Engineer: How does a helical minibinder grip a surface where exposed greasy side chains lie among charged ones? The target is a MoaD/ThiS family protein from Rheinheimera.

Target sequence: MNQAPVTEVLFFASLREAMQIGNLKLTLTKPVEVKDLILMIAGQSALFAAALTERELLVAINEQLASQQSMVQPGDTIALFPPVTGG

Starting binder: EEEDEEEDAKRFLGFIAKMFRNQVSKPSKSENNKEALEWILKLFRTLKDDISNMSTSDLDKFLDPLEEVAKQNPDLKDVYEEFKKIVEEIKQ

Folding the sequences together gives this model.
């Protein structure tokens, strides 16, 4: 009953279109950096690899802005967005 | 598939509203708050097309908490007005 919590990754805008899905659910057994999580997802298929490595992505964890070096805990919700240039 | 797109749009609006609320609830009144909210606004503008089919009711529900924050934080009124402007463009 008490299983490892589900970590969810959300894909928005042109990233969602490139991924062809709006979200993906994972079970993590230990914390990982966002960049490593992205690589894990990219390794699942050539489509995901192309979509996730095309551009540097903006990251949010649990509805707060984060970075590629931020740690993801099992059970977190990660949102990935296409980059937005600040000017 | 269309159901999934609509659910994703609602989830996006909820996510943006929560990011806005979380950012302003921090104990700082620094320029970092306004700068972070301007980043969220730029993200919202970039993703405008993803929400263009949302109902008027859902769009108003998105704006309500942002309006409350702007009333309590006059320095954020300009940012709120930009969100409102984009929503009004979608409603047209």
């Amino acid at each position: 009953m008490n299983q490892a919590p589900v970590t969810e990754v959300l894909f928005f805008a042109s990233l969602r279109e490139a991924m062809q899905i709006g979200n993906l659910k994972l079970t993590l057994t230990k914390p990982v950096e966002v960049k490593d999580l992205i690589l894990m997802i990219a390794g699942q298929s050539a489509l995901f690899a192309a979509a996730l490595t095309e551009r540097e992505l903006l990251v949010a964890i649990n509805e707060q802005l984060a970075s590629q070096q931020s740690m993801v805990q099992p059970g977190d919700t990660i949102a990935l967005f296409p980059p937005v240039t600040g000017g | 598939e269309e159901e999934d797109e609509e659910e994703d749009a609602k989830r996006f609006l909820g996510f943006i509203a929560k990011m806005f609320r979380n950012q302003v609830s921090k104990p700082s009144k620094s320029e970092n708050n306004k700068e972070a909210l301007e980043w969220i606004l730029k993200l919202f503008r970039t993703l405008k097309d993803d929400i263009s089919n949302m109902s008027t009711s859902d769009l108003d529900k998105f704006l309500d908490p942002l309006e409350e924050v702007a009333k309590q934080n006059p320095d954020l009124k300009d940012v709120y007005e930009e969100f409102k402007k984009i929503v009004e463009e979608i409603k047209q």

Analyst: It has to cover the grease without stranding the charges. All structures and outcomes here are inferred from computed predictions, not measured. Each step changes the parent, the best binder so far.

Engineer: The starting binder has no reliable pose to show contacts. Suppose p.Phe12Arg and p.Met19Asp were present in helix 1. Would it be a poorer binder?

Analyst: Yes, a poorer one by prediction, and still unplaced. Putting charges in place of hydrophobic residues may be costly, but no contacts confirm that.

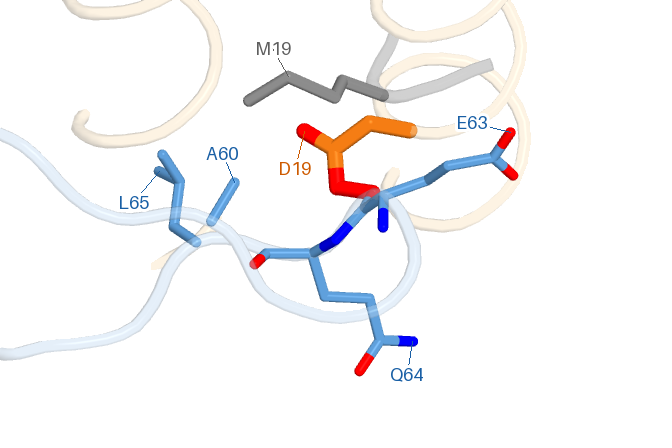
The p.Met19Asp change near target Ala60, Glu63 and Leu65, with the old side chain gray, the new orange and target residues blue. These views use one predicted model apiece and draw its polar contacts as dashes; the text counts only contacts that most of the models share.

Engineer: Give a verdict on p.Trp39Leu in helix 2, again without known contacts: tighter, looser or the same?

Analyst: Tighter, as modelled, and this becomes the parent. A credible pose appears, with binder Leu39 against target Leu65. The smaller hydrophobic side chain probably fits where the indole cannot.

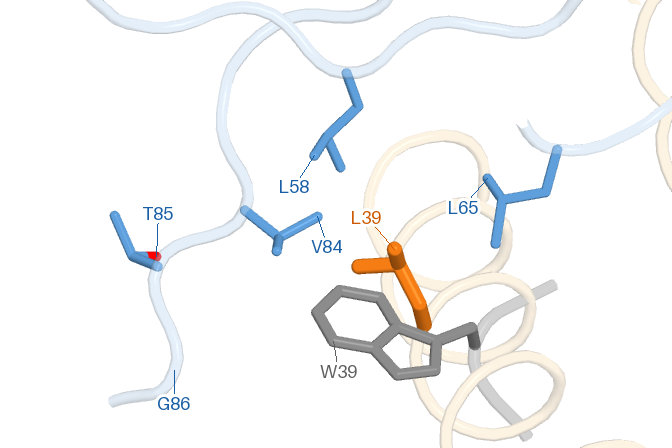
The p.Trp39Leu change with target Leu58, Leu65 and Val84.

Engineer: Binder Phe15 rests against target Leu10, Ala60, Glu63, Ala79 and Phe81; binder Pro65, in helix 3, has no lasting contact. True or false: with p.Phe15Val and p.Pro65Lys, it binds less well than the parent.

Analyst: False; predicted binding is about equal, so the parent stays. Valine only grazes that patch and lysine finds no partner. Binder Asp8, Leu43 and Leu47 gain contacts with target Arg16, Val84 and Ala13 respectively, perhaps compensating.

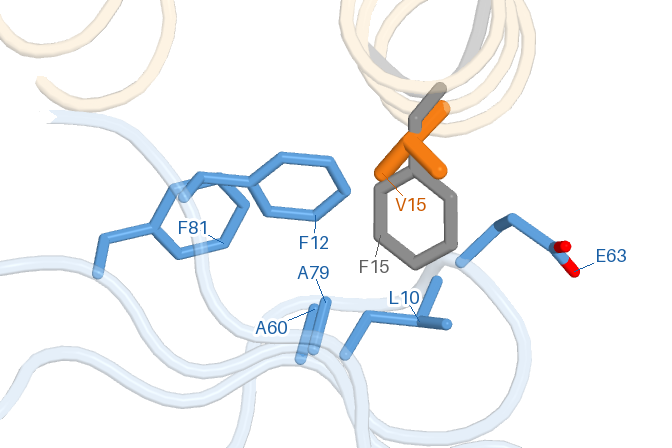
The p.Phe15Val change with target Leu10, Phe12, Glu63 and Phe81.

Engineer: Binder Glu5, in helix 1, holds nothing steadily. Does p.Glu5Asp weaken the interaction?

Analyst: No, the computed interaction is essentially unaffected, and the change is dropped. Aspartate forms a salt bridge with target Arg16, but competition from water may make that worth little.

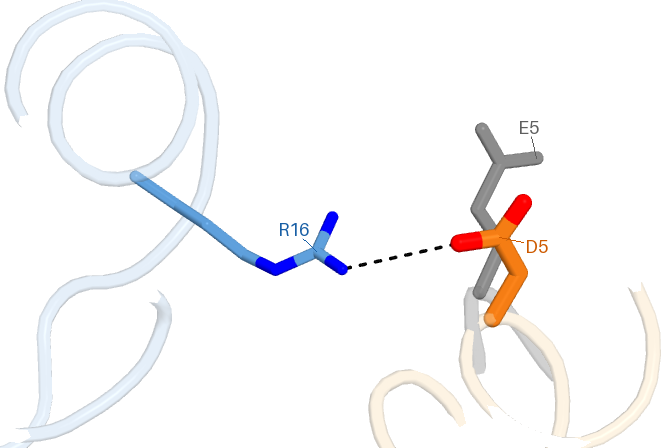
The p.Glu5Asp change with target Arg16.

Engineer: Binder Phe15 still covers its patch, and binder Leu43, in helix 2, meets target Leu58 and Phe81. Suppose p.Phe15Val and p.Leu43Ile were present. Would binding be poorer?

Analyst: No, it is predicted to improve, and both carry forward. Valine lies against target Phe12, while isoleucine keeps leucine's partners. Its branching may suit those hydrophobic strand residues, though neither change is tested alone.

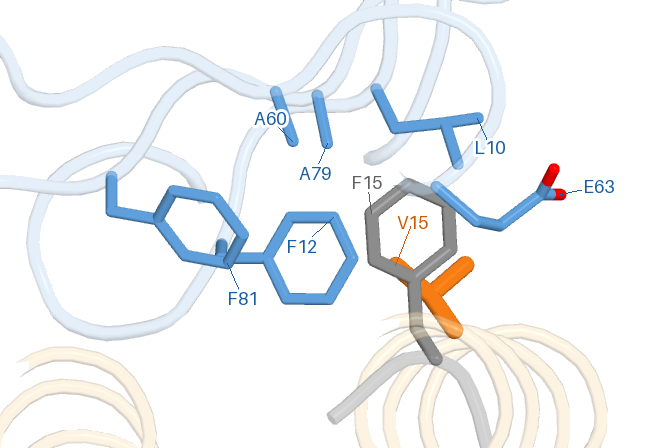
The p.Phe15Val change with target Phe12, Ala79 and Phe81.

Engineer: Binder Lys18 leans on target Glu63, and binder Ile43 on target Leu58 and Phe81. Your verdict on p.Lys18Leu with p.Ile43Phe?

Analyst: Far looser in the prediction, with no dependable pose, so neither is kept. The ring may crowd the interface, or losing a positive charge beside glutamate may hurt.

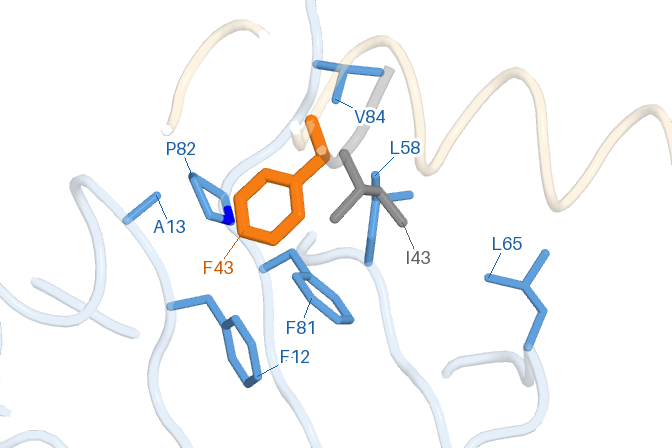
The p.Ile43Phe change laid onto the parent's pose, near target Leu58 and Phe81.

Engineer: Binder Asp8 brushes target Arg16 and Gly22. Binder Asp50, in helix 2, hydrogen-bonds to the target's Ala13 backbone, close to its like-charged Glu17. True or false: p.Asp8Thr with p.Asp50Phe binds less well.

Analyst: False; it is expected to bind about as well, and the parent stands. Threonine settles against target Arg16. Phenylalanine touches target Ala13, Ser14 and Glu17 but loses the hydrogen bond, so gains and losses may cancel.

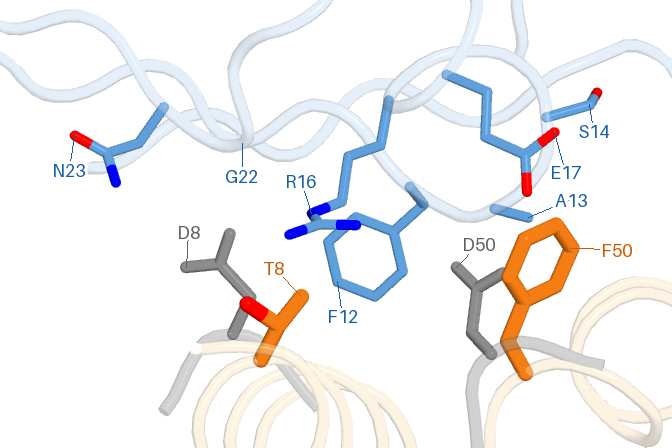
The p.Asp50Phe and p.Asp8Thr changes with target Ala13, Arg16 and Glu17.

Engineer: Does p.Asp8Thr alone, replacing that glancing aspartate in helix 1, weaken the interaction?

Analyst: No, the modelled interaction tightens, giving a new parent. Threonine again lies against target Arg16, plausibly fitting more snugly. This suggests that binder Phe50 offsets the benefit in the previous step.

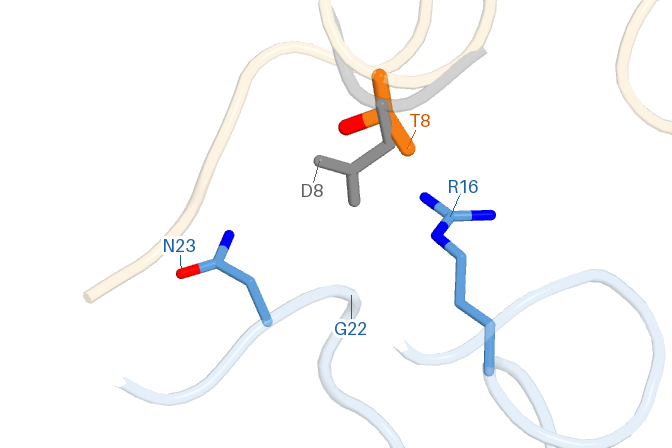
The p.Asp8Thr change with target Arg16, Gly22 and Asn23.

Engineer: Binder Glu5 now skims target Arg16. Suppose p.Glu5Leu were present. Would the binder be poorer?

Analyst: No, about as good by prediction, and it is not adopted. Leucine also just skims the arginine. Binder Ile16 gains target Phe12 while binder Thr8 loses target Arg16, possibly an even trade.

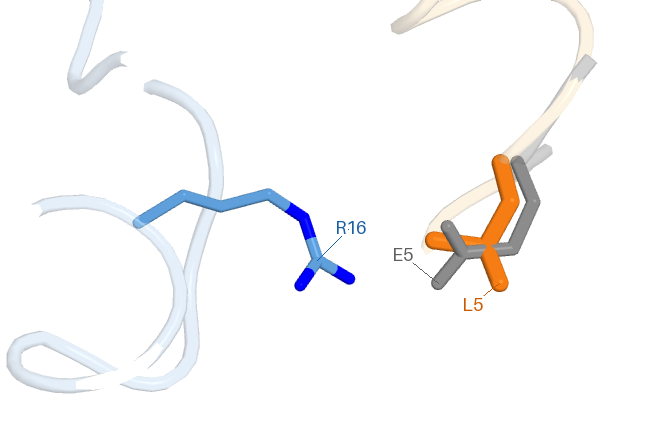
The p.Glu5Leu change with target Arg16.

Engineer: Binder Asp50 still bonds to the target's Ala13 backbone, near its Glu17. Give a verdict on p.Asp50Gln.

Analyst: Looser, as computed, so aspartate stays. Glutamine touches target Ala13 without the hydrogen bond, and binder Phe12 loses target Arg16. Those losses apparently outweigh any relief from repulsion.

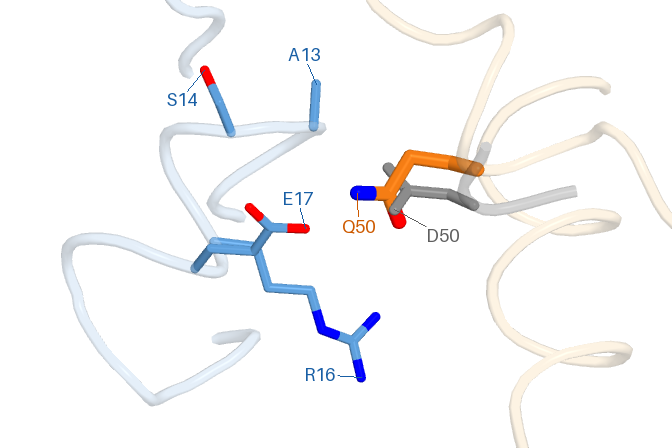
The p.Asp50Gln change with target Ala13 and Glu17.

Engineer: Binder Ala36, in helix 2, only just reaches target Leu65. True or false: with p.Ala36Phe, it binds less well.

Analyst: True, far less well by prediction, and the change is discarded. The pose becomes uncertain, probably because there is no room for a ring.

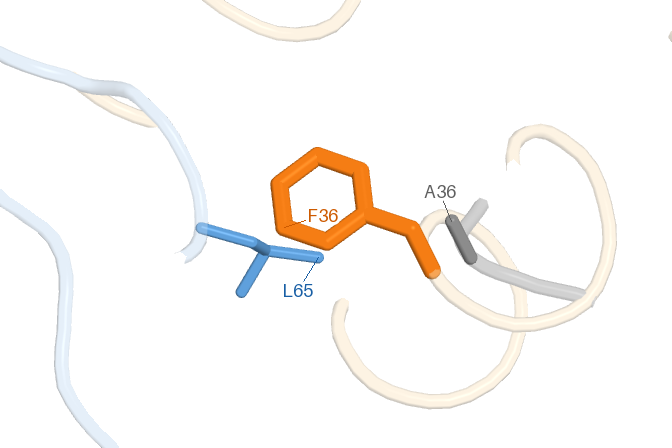
The p.Ala36Phe change laid onto the parent's pose, beside target Leu65.

Engineer: Binder Leu47, in helix 2, sits against target Phe12 and Ala13. Does p.Leu47Gly weaken the interaction?

Analyst: No, the predicted interaction tightens, and glycine is kept. It hardly meets target Ala13, but binder Phe12 now reaches target Phe81, leaving target Arg16, and binder Thr46 meets target Val84. Removing bulk may let the helices settle better, despite glycine's usual cost to a helix.

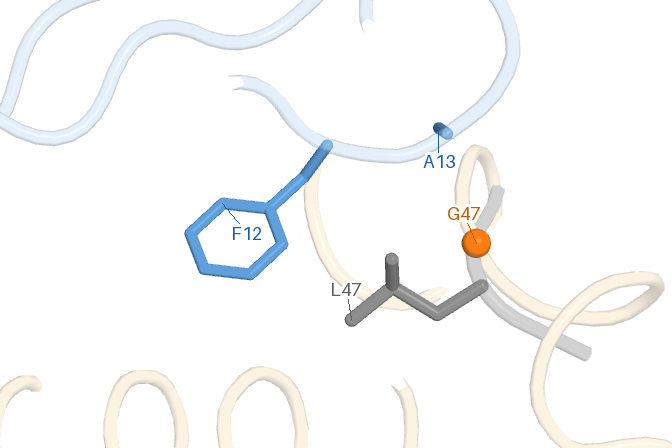
The p.Leu47Gly change with target Phe12 and Ala13.

Engineer: Binder Lys42 touches target Val84, while binder Pro65 has no regular partner. Suppose p.Lys42Ala and p.Pro65Thr were present. Would binding be poorer?

Analyst: No, it is modelled as about the same, and neither is retained. Alanine still touches target Val84, so lysine's charged tip seems dispensable. Threonine makes no stable contact.

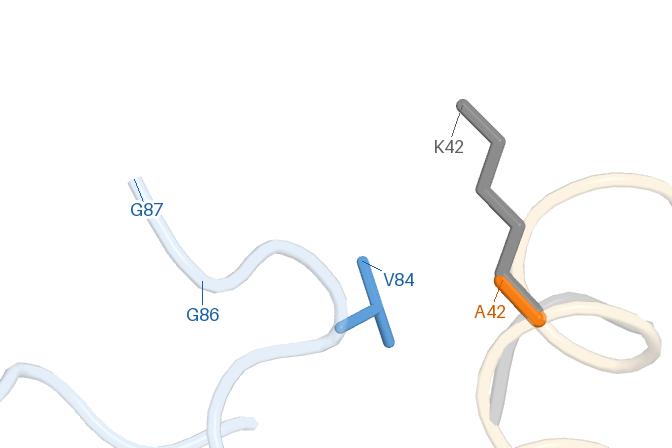
The p.Lys42Ala change with target Val84, Gly86 and Gly87.

Engineer: Neither binder Glu1, in a loop, nor binder Lys77, in helix 4, consistently touches the target. Your verdict on p.Glu1Ser with p.Lys77Arg?

Analyst: Tighter by prediction, and both join the parent. Neither new residue engages the target, so contacts do not explain the gain.

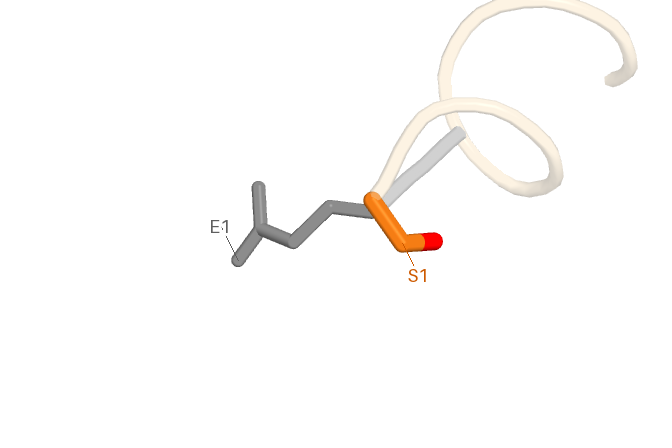
The p.Glu1Ser change, with no target residue close enough to draw.

Engineer: Binder Thr8 now meets the target's Phe12 and Arg16; binder Phe12 meets the target's Phe12 and Phe81. True or false: p.Thr8Ile with p.Phe12Asn binds less well.

Analyst: True; expected binding is much weaker, and both are dropped. Isoleucine retains only target Arg16, and asparagine only target Phe12. A polar amide is probably a poor substitute in an aromatic cluster, though the changes are not separated.

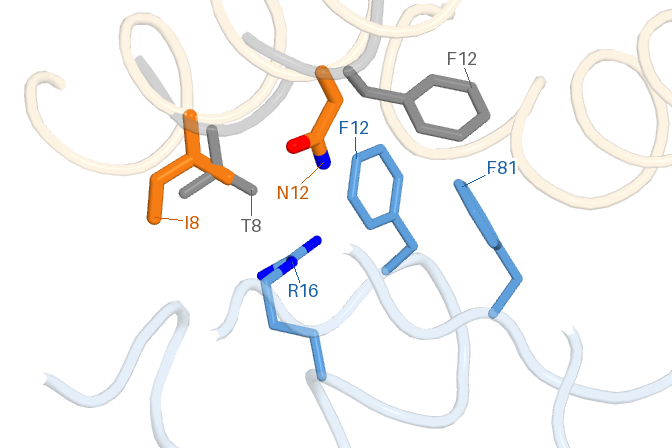
The p.Phe12Asn and p.Thr8Ile changes with target Phe12, Arg16 and Phe81.

Engineer: Binder Thr8 has those same partners, and binder Gly14, in helix 1, has no steady one. Binder Asp50 bonds to the target's Ala13 backbone and pairs with its Arg16, near its Glu17. Do p.Thr8Asp, p.Gly14Glu and p.Asp50Gln weaken the interaction?

Analyst: No, the computed interaction tightens, and all three are kept. Binder Asp8 takes over the salt bridge, and binder Gln50 now makes the backbone bond without the repulsion. Binder Arg11 gains target Phe12, while binder Glu14, lacking a partner, may steady its helix. No single change earns the credit, but positions 8 and 50 appear to depend on context.

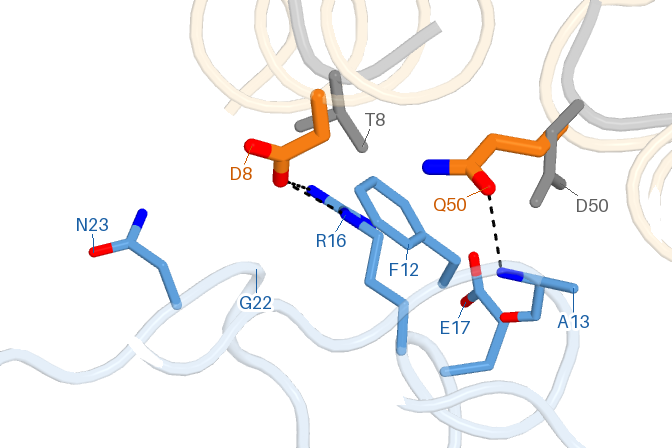
The p.Asp50Gln and p.Thr8Asp changes with target Ala13, Arg16 and Glu17.

Engineer: Binder Asp8 pairs with target Arg16. In helix 2, binder Ile40 meets target Leu65, and binder Thr46 grazes target Ala13, Pro82 and Val84. Suppose p.Asp8Ala, p.Ile40Met and p.Thr46Tyr were present. Would the binder be poorer?

Analyst: Yes, poorer as modelled, so the parent remains. Alanine still touches the arginine, methionine keeps target Leu65, and tyrosine lies on target Val84 and Thr85, bonding to the latter's backbone. Losing aspartate's salt bridge may hurt, although binder Glu5 forms one instead; the other changes could also be responsible.

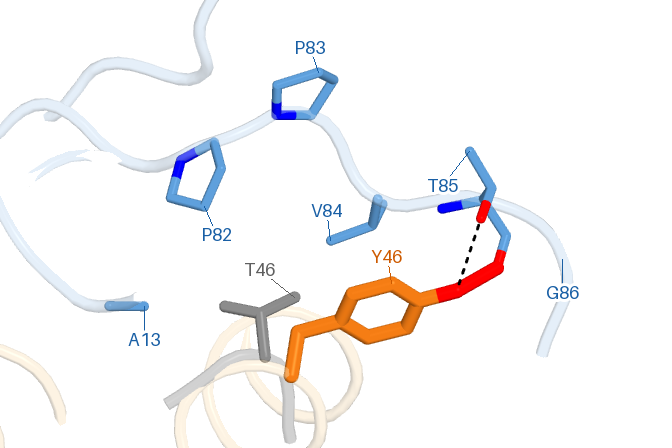
The p.Thr46Tyr change with target Pro82, Val84 and Thr85.

Engineer: Which design is best overall?

Analyst: That parent, which has a confident pose and is predicted to bind far better than the start. It carries p.Glu1Ser, p.Gly14Glu, p.Phe15Val, p.Trp39Leu, p.Leu43Ile, p.Leu47Gly, p.Asp50Gln and p.Lys77Arg.

Final sequence: SEEDEEEDAKRFLEVIAKMFRNQVSKPSKSENNKEALELILKIFRTGKDQISNMSTSDLDKFLDPLEEVAKQNPDLRDVYEEFKKIVEEIKQ

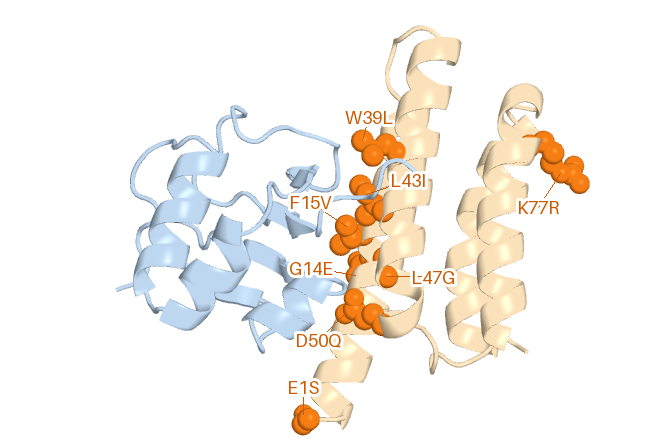
The final complex, with the target pale blue, the binder pale orange and side chains differing from the start as orange spheres.

Engineer: What does this target want from a binder?

Analyst: The predictions favor a hydrophobic centre. Binder Phe12, Val15 and Met19 cover the patch around target Phe12 and Phe81, while the binder's aliphatic Leu39, Ile40 and Ile43 cover target Leu65, Leu58 and Phe81. Glycine is preferred to leucine at binder position 47.

At the rim, they favor binder Asp8 pairing with target Arg16, together with binder Gln50 bonding to the target's Ala13 backbone. Binder Arg11 pairs with target Glu8, and binder Asn22 bonds to the target's Glu63 backbone, though neither is varied.

They argue against large rings at binder positions 36 and 39. Less certainly, because those changes come in pairs, they also disfavor a ring at 43 and polar replacements at 12 and 19.